Substitutions in a nanobody against a Burkholderiales helix-turn-helix protein

The target is a helix-turn-helix protein from Burkholderiales: MDEQRKATLVKAVGRAIAARRAEAGLSQEAVAEALGISREAVSRMETGAAVPSVVRLAELAEIFECELEALIAEASNRKLDQAQRIAEMLDGLTLEKREILMGVIRQVVSGFSKD

The starting binder is a nanobody, numbered sequentially along its chain: QVQLVESGGGLVQAGGSLRLSCAVSGRPFNIFVMGWFRQAPGKEREFVAGISRRGLKTYVADSAKGRFTISRDNAKNSVYLQMDSLKPEDTALYYCAANLRGYPSDSDKFLREGYWGQGTQVTVSS

Predicted structure:
């Protein structure tokens, strides 16, 4: 993996950490206290200046109450996350209702595809 | 200063229900993993239930599974214990606990590092 791709990945992980922290309603200080580290160490992970270990990522996922994969997902994987959310919304529907909804989604997507 | 204030205890017949509440102040509530513990006379304080910071994960001790439910309302800075199908052996002083670290089921971390309320008495008569 070349140097530029490594830097991009590390920064993407940092942005994911910051995003999940914000969704959890936690300050960097709160996360630092929960982990027993400095706020600066949290800031360095979020900016990509420090690369968190797999264990650290698991701890963050627990604190944020998110899936570990959400902390390592890149922008290119966002469609898969959205698809899973849609699948969860469909779980409570009958087959007939799912088919109707899929038809609606298809029409909306067709209308947006030229923009 | 972190303060935890339990309420909702009382006397109830076996098979009855109670809802305990714990109001937390002094620090932002959403940073805390919360738990309920109980202590019967002559016994050590034991874990009853725990809940994660956002409320997405809960744990209930085997002795209370299917009967007790822990929940939280972060907007009201409160954690709750709904106790159904109460038995005389549930008679105890119930404590609310808060911790900045660890898992909601990590009773040792609560006991060592937690913030504690003064407790509310639950008495279940036969």
């Amino acid at each position: 993996m070349d140097e530029q791709r490594k830097a991009t990945l590390v920064k993407a992980v940092g942005r994911a950490i910051a995003a999940r922290r914000a969704e959890a309603g936690l300050s960097q200080e709160a996360v630092a206290e929960a982990l027993g580290i400095s706020r600066e160490a949290v800031s360095r992970m979020e900016t990509g200046a420090a690369v968190p270990s797999v264990v650290r990522l698991a701890e963050l996922a627990e604190i944020f109450e998110c899936e570990l994969e959400a902390l390592i997902a890149e922008a290119s994987n966002r469609k898969l996350d959205q698809a899973q959310r849609i699948a969860e919304m469909l779980d409570g529907l009958t087959l007939e209702k799912r088919e109707i909804l899929m038809g609606v989604i298809r029409q909306v997507v067709s209308g947006f595809s030229k923009d | 200063q972190v303060q935890l204030v339990e309420s909702g205890g009382g006397l109830v017949q076996a098979g009855g229900s109670l809802r305990l509440s714990c109001a937390v102040s002094g620090r932002p509530f959403n940073i805390f993993v919360m738990g309920w513990f109980r202590q019967a006379p002559g016994k050590e304080r034991e874990f009853v239930a725990g809940i994660s910071r956002r409320g997405l994960k809960t744990y209930v001790a085997d002795s209370a599974k299917g009967r007790f439910t822990i929940s939280r309302d972060n907007a009201k800075n409160s954690v709750y214990l709904q106790m159904d199908s109460l038995k005389p052996e549930d008679t105890a002083l119930y404590y609310c606990a808060a911790n900045l670290r660890g898992y909601p089921s990590d009773s040792d971390k609560f006991l060592r590092e937690g913030y504690w309320g003064q407790g509310t008495q639950v008495t279940v008569s036969s």

Every structure and outcome here is predicted, and none rests on a binding measurement.

What does threonine in place of Arg101 do in the binder's CDR3, where the arginine rests against target Ala34? Predicted affinity falls, so the starting design remains the parent sequence. The variant cannot be placed reliably on the target, but threonine may be too short to keep the contact.

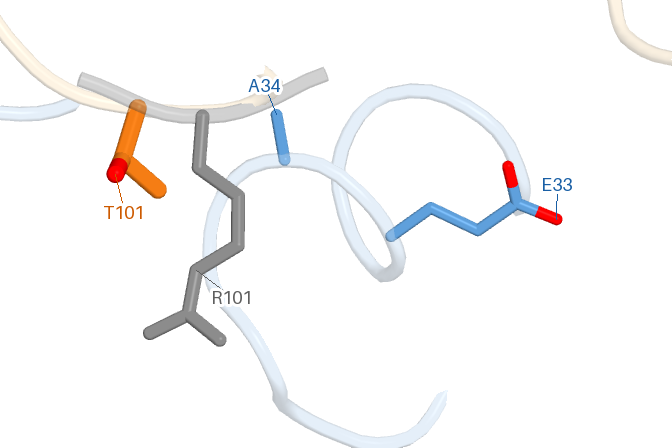
Threonine (orange) in place of Arg101 (gray), with target Glu33 and Ala34 in blue. Dashes in these pictures mark polar contacts in a single prediction; the discussion ignores those that don't recur across predictions.

Arg27 in CDR1 forms a salt bridge with target Glu33, so how does isoleucine in its place fare? The modelled interaction gets weaker, and no dependable pose emerges. Isoleucine has no charge to pair with a carboxylate, which probably explains the loss.

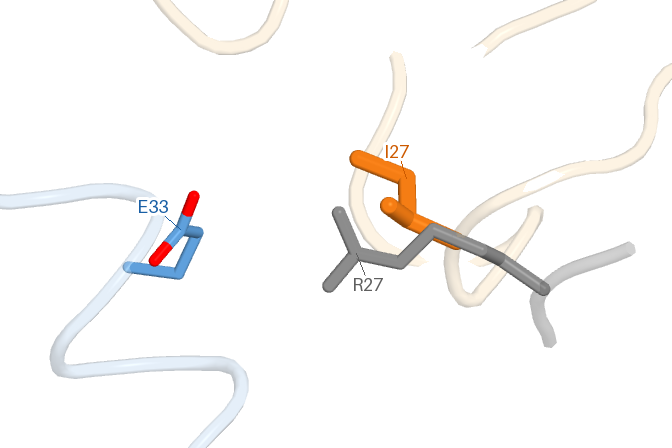
Isoleucine in place of Arg27, with target Glu33.

What follows from aspartate in place of Ser52, a CDR2 residue that hydrogen-bonds to target Glu65? This substitution is expected to hurt. The resulting geometry is uncertain, though trading a hydroxyl donor for a negative charge beside a glutamate would plausibly cause repulsion.

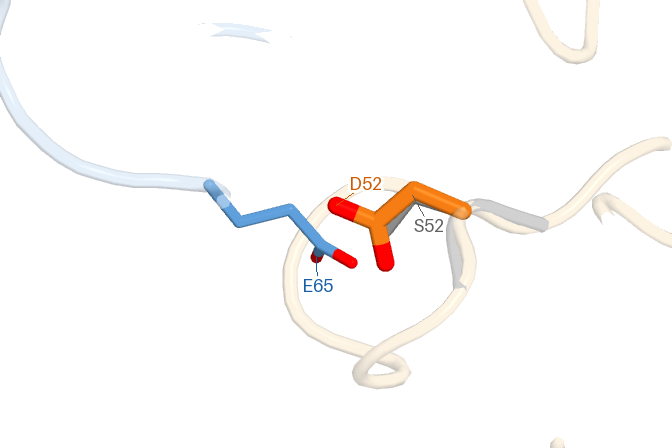
Aspartate in place of Ser52, laid onto the parent's pose, with target Glu65.

How does the binder respond to histidine in place of Arg101 together with aspartate in place of Pro104? The arginine touches target Ala34, while the proline has no lasting contact. Predicted affinity falls. Without a trustworthy pose the effects cannot be separated, but both changes make CDR3 less positive, which may suit this acidic site poorly.

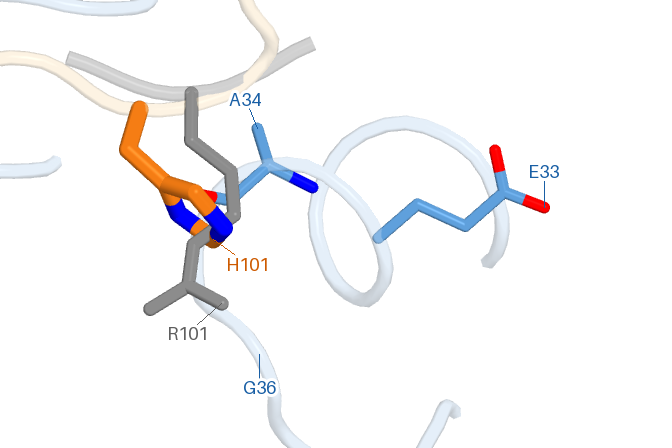
Histidine in place of Arg101, with target Glu33, Ala34 and Gly36.

Target Glu33 pairs with binder Arg27 and lies against binder Leu100, so what comes of isoleucine in place of Arg27 plus methionine in place of Leu100? The modelled interaction weakens, and the new contacts are unresolved. The isoleucine was already unfavorable alone, leaving methionine's contribution unknown.

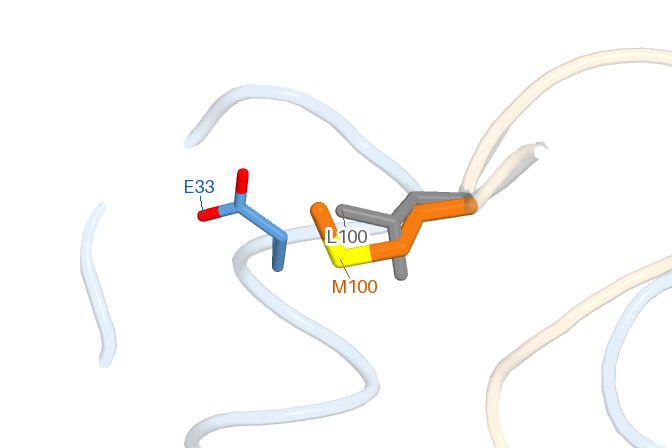
Methionine in place of Leu100, with target Glu33.

What about histidine in place of Lys57, which grazes target Glu65, combined with tyrosine in place of Leu100, which leans on target Glu33? The pair is expected to hurt, and yields no clear binding arrangement. Either the lost charge or the bulky ring could be responsible.

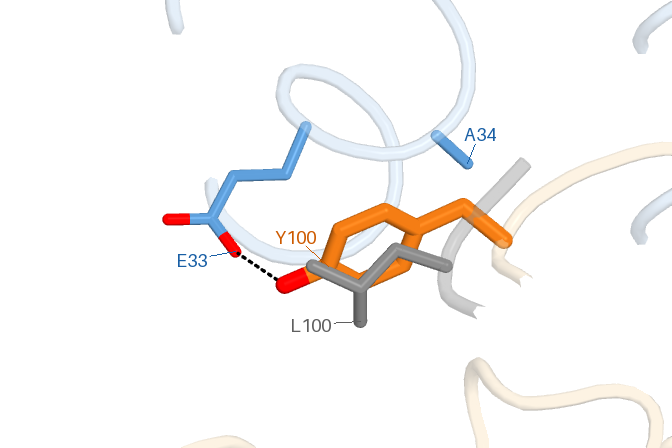
Tyrosine in place of Leu100, with target Glu33 and Ala34.

Arg53 in CDR2 lies against target Ile63 and hydrogen-bonds through its backbone to target Glu65, so what does leucine in its place do? Predicted affinity falls, with the binder's placement left uncertain. Leucine is a natural partner for isoleucine, but it may not compensate for arginine's reach and charge.

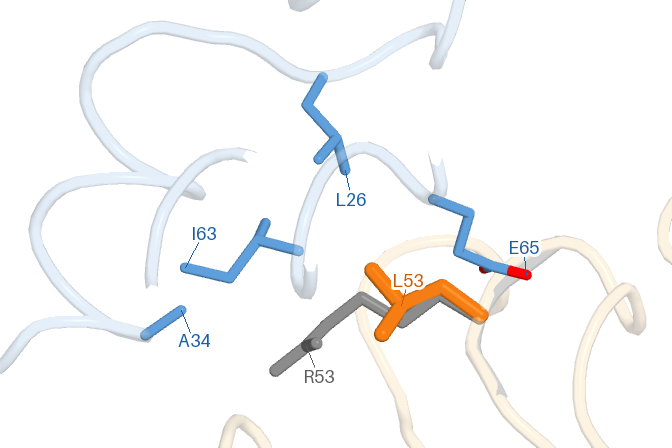
Leucine in place of Arg53, laid onto the parent's pose, with target Leu26, Ala34, Ile63 and Glu65.

What happens with asparagine in place of Arg54? This CDR2 arginine touches target Ala24 and Glu65, hydrogen-bonds to the backbone of target Phe64, and bonds to Glu65 through its own backbone. The modelled interaction gets weaker. No reliable structure results, but asparagine is probably too short to span these partners.

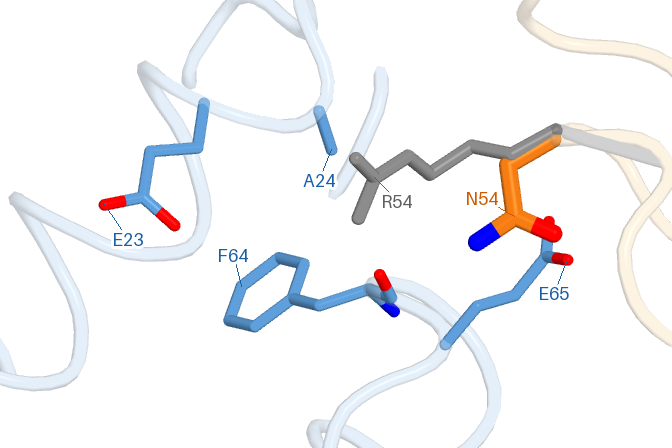
Asparagine in place of Arg54, laid onto the parent's pose, with target Glu23, Ala24, Phe64 and Glu65.

How does phenylalanine in place of Arg53 fare, where the arginine meets target Ile63 and Glu65? It is expected to hurt, so the parent sequence is still the starting design. The pose is doubtful, though the parallel with leucine suggests that hydrophobic surface cannot stand in for arginine here.

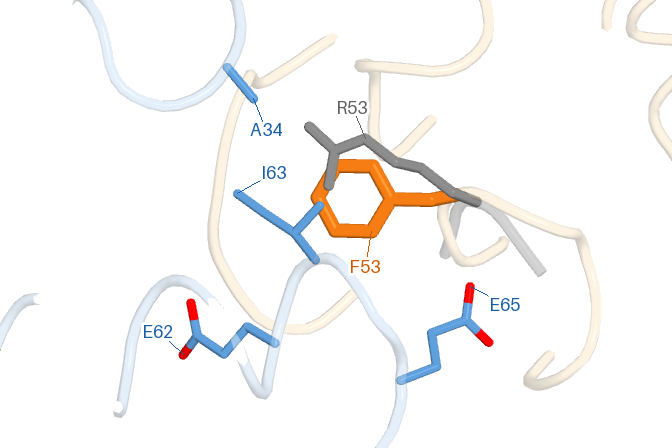
Phenylalanine in place of Arg53, with target Ala34, Glu62, Ile63 and Glu65.

What results from phenylalanine in place of Tyr103 together with tyrosine in place of Ser105? In CDR3, Tyr103 sits against target Glu62, while Ser105 has no regular partner. Predicted affinity rises, and both substitutions enter the parent sequence. Phe103 keeps the Glu62 contact and Tyr105 makes no persistent one, so the contacts neither explain the gain nor assign it to either change.

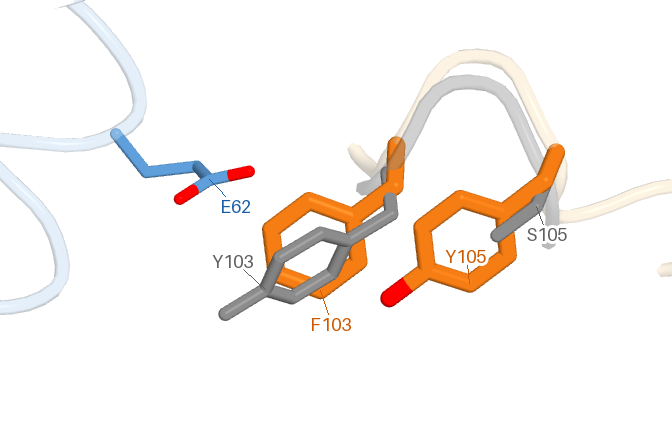
Phenylalanine in place of Tyr103 and tyrosine in place of Ser105, with target Glu62.

With binder Arg101 against target Ala34 and binder Phe103 against target Glu62, what do tyrosine in place of Arg101 and valine in place of Phe103 do? The modelled interaction gets much weaker, and the pose becomes unreliable. Every step that replaces Arg101 has fared poorly, hinting that its charge matters, though valine may share the blame.

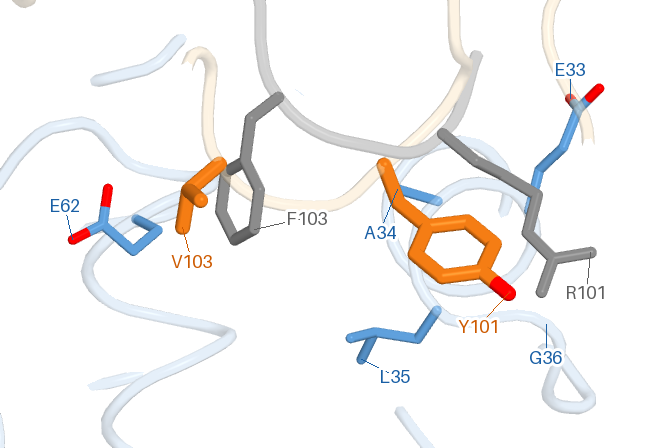
Tyrosine in place of Arg101 and valine in place of Phe103, with target Glu33, Ala34, Leu35, Gly36 and Glu62.

What is the effect of serine in place of Phe103, removing the ring that meets target Glu62? Predicted affinity is about unchanged, and the parent sequence keeps phenylalanine. Serine has no consistent contact, while binder Arg101 gains a hydrogen bond to the backbone of target Glu33. The ring may contribute little, or the new bond may offset its loss.

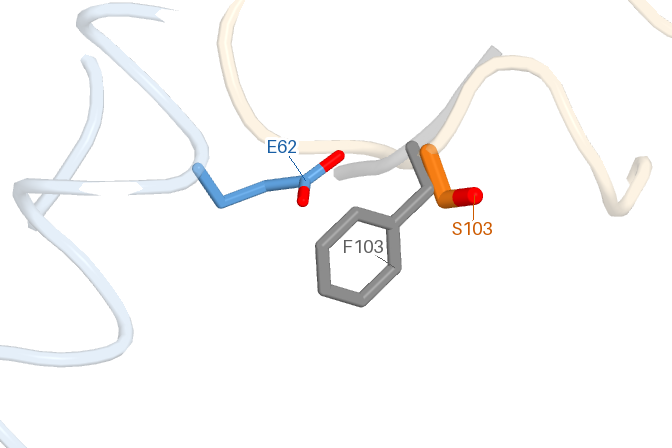
Serine in place of Phe103, with target Glu62.

Binder Leu100 now only brushes target Glu33 and Ala34, so how does valine in its place perform? The modelled interaction gets stronger, and valine is carried forward. It settles against Glu33, suggesting that a compact, beta-branched side chain fits this helix surface better.

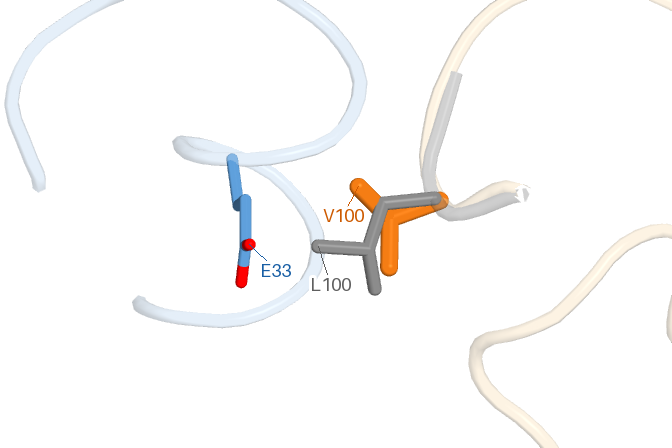
Valine in place of Leu100, with target Glu33.

What do glutamate in place of Ser52 and phenylalanine in place of Leu56 do together? Both original residues touch and hydrogen-bond to target Glu65, the leucine through its backbone. Predicted affinity falls sharply. Glu52 puts a like charge beside Glu65, Phe56 loses steady contact, and the binder shifts. Its Arg27 and Arg53 gain contacts, but Arg54, Val100 and Arg101 let go of target Phe64, Glu33 and Ala34, respectively. Repulsion is a likely cause, although phenylalanine may contribute.

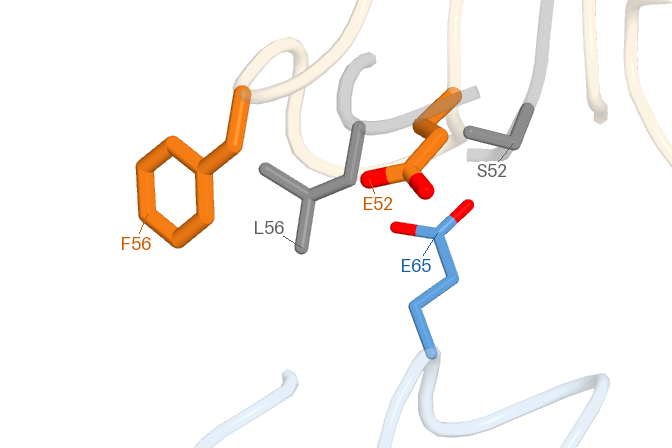
Glutamate in place of Ser52 and phenylalanine in place of Leu56, with target Glu65.

How does asparagine fare in place of Arg27, the salt-bridge partner of target Glu33? It is expected to hurt badly. Asparagine finds no stable partner, although binder Arg53, Arg101 and Gly102 gain contacts with target Leu26, Glu33 and Ala34, respectively. Since polar and hydrophobic replacements both lose ground, the charge pair appears to be what counts.

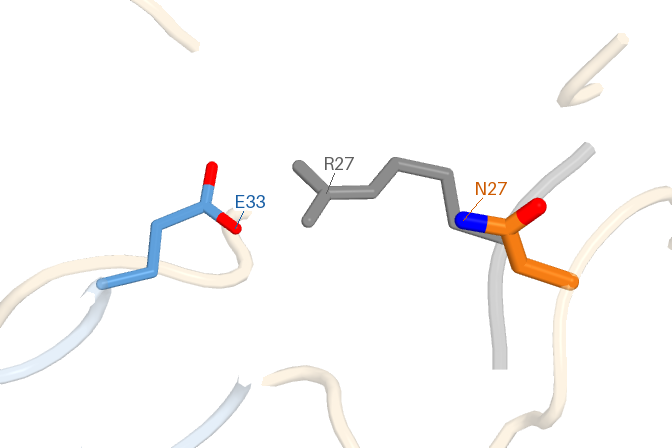
Asparagine in place of Arg27, with target Glu33.

What does tryptophan in place of Arg53 do, now that the arginine's steady contact is its backbone hydrogen bond to target Glu65? The modelled interaction becomes far weaker. Tryptophan keeps that bond and, along with binder Phe103, reaches target Ile63. Binder Val100 and Gly102 gain backbone bonds to target Ala34, while Arg101 loses touch with it. These contacts hardly explain the drop, but lost positive charge would fit all the replacements at position 53.

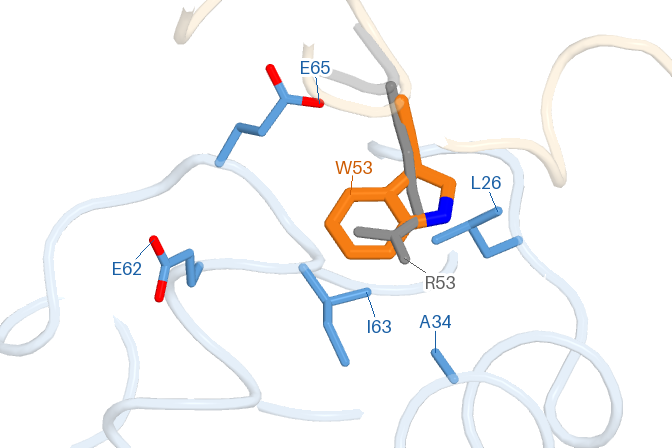
Tryptophan in place of Arg53, with target Leu26, Ala34, Glu62, Ile63 and Glu65.

What comes of asparagine in place of Ser52, which touches and hydrogen-bonds to target Glu65? Predicted affinity falls. Asparagine still touches Glu65 but bonds instead to the backbone of target Glu62. Binder Lys57 gains a salt bridge to Glu62 and a backbone bond to Glu65, and binder Tyr59 hydrogen-bonds to Glu62. Despite these additions, the larger side chain may crowd the loop.

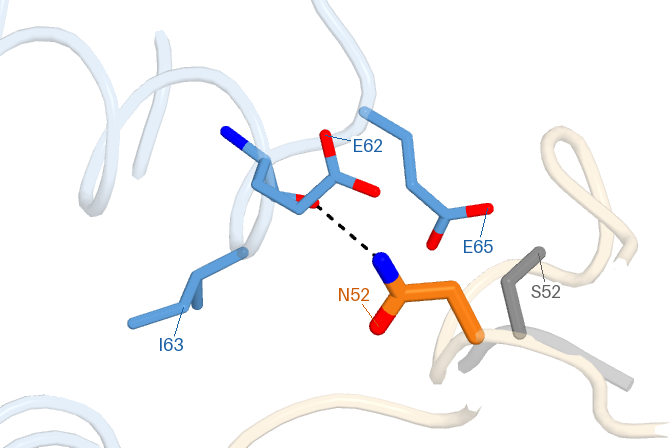
Asparagine in place of Ser52, with target Glu62, Ile63 and Glu65.

What comes of glycine in place of Ser52, removing the side chain that bonds to target Glu65? Predicted affinity rises, and glycine joins the parent sequence. It only skims Glu65, but binder Lys57 now lies against that glutamate and bonds to it through its backbone. Binder Arg53 reaches target Leu26, while Arg101 leaves target Ala34. Glycine plausibly gives CDR2 room to settle closer.

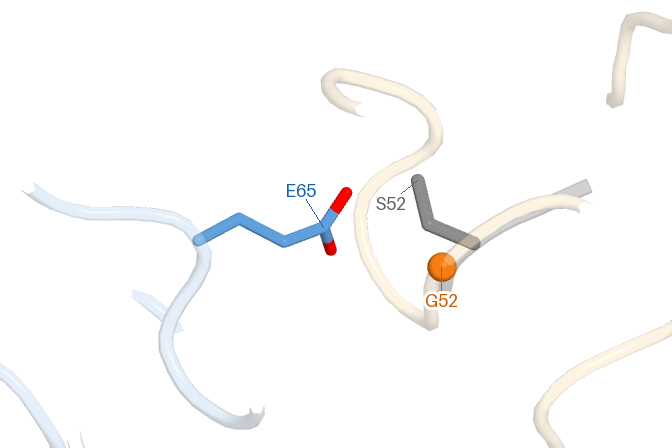
Glycine in place of Ser52, with target Glu65.

The best design overall carries Gly52, Val100, Phe103 and Tyr105. Its predicted binding is much stronger than the starting design's, though the modelled interface is only moderately certain.

Its sequence is: QVQLVESGGGLVQAGGSLRLSCAVSGRPFNIFVMGWFRQAPGKEREFVAGIGRRGLKTYVADSAKGRFTISRDNAKNSVYLQMDSLKPEDTALYYCAANVRGFPYDSDKFLREGYWGQGTQVTVSS

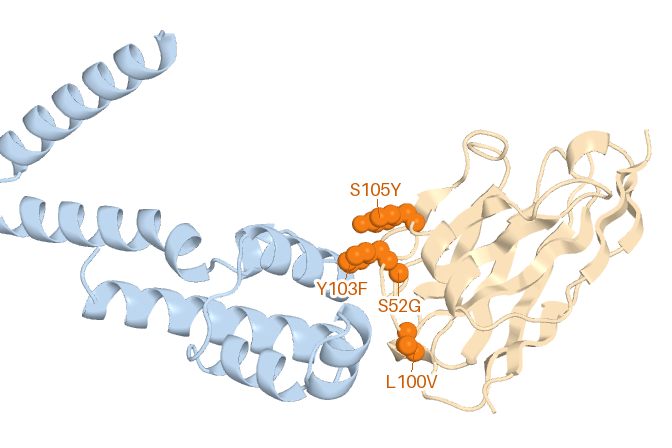
The final complex, with the target pale blue, the binder pale orange and side chains that differ from the start as orange spheres.

The predictions favor a binder that brings positive charge to this glutamate-rich site. In CDR1, Arg27 pairs with target Glu33, and Asn30 bonds to the backbone of target Gly25. CDR2 holds target Glu65 through the backbones of Arg53, Arg54, Leu56 and Lys57, while Lys57 and Tyr59 engage target Glu62. Long arginines are preferred at binder positions 53 and 54, and glycine at 52.

In CDR3, the predictions favor compact valine at 100 against target Glu33, with the Gly102 backbone bonded to target Ala34, and arginine retained at 101 despite its variable contacts. Phe103 and Tyr105 are supported only as a pair, and the ring at 103 seems dispensable. The changes expected to hurt are acidic or larger residues at 52, hydrophobic residues at 53, and neutral replacements for the other interface arginines.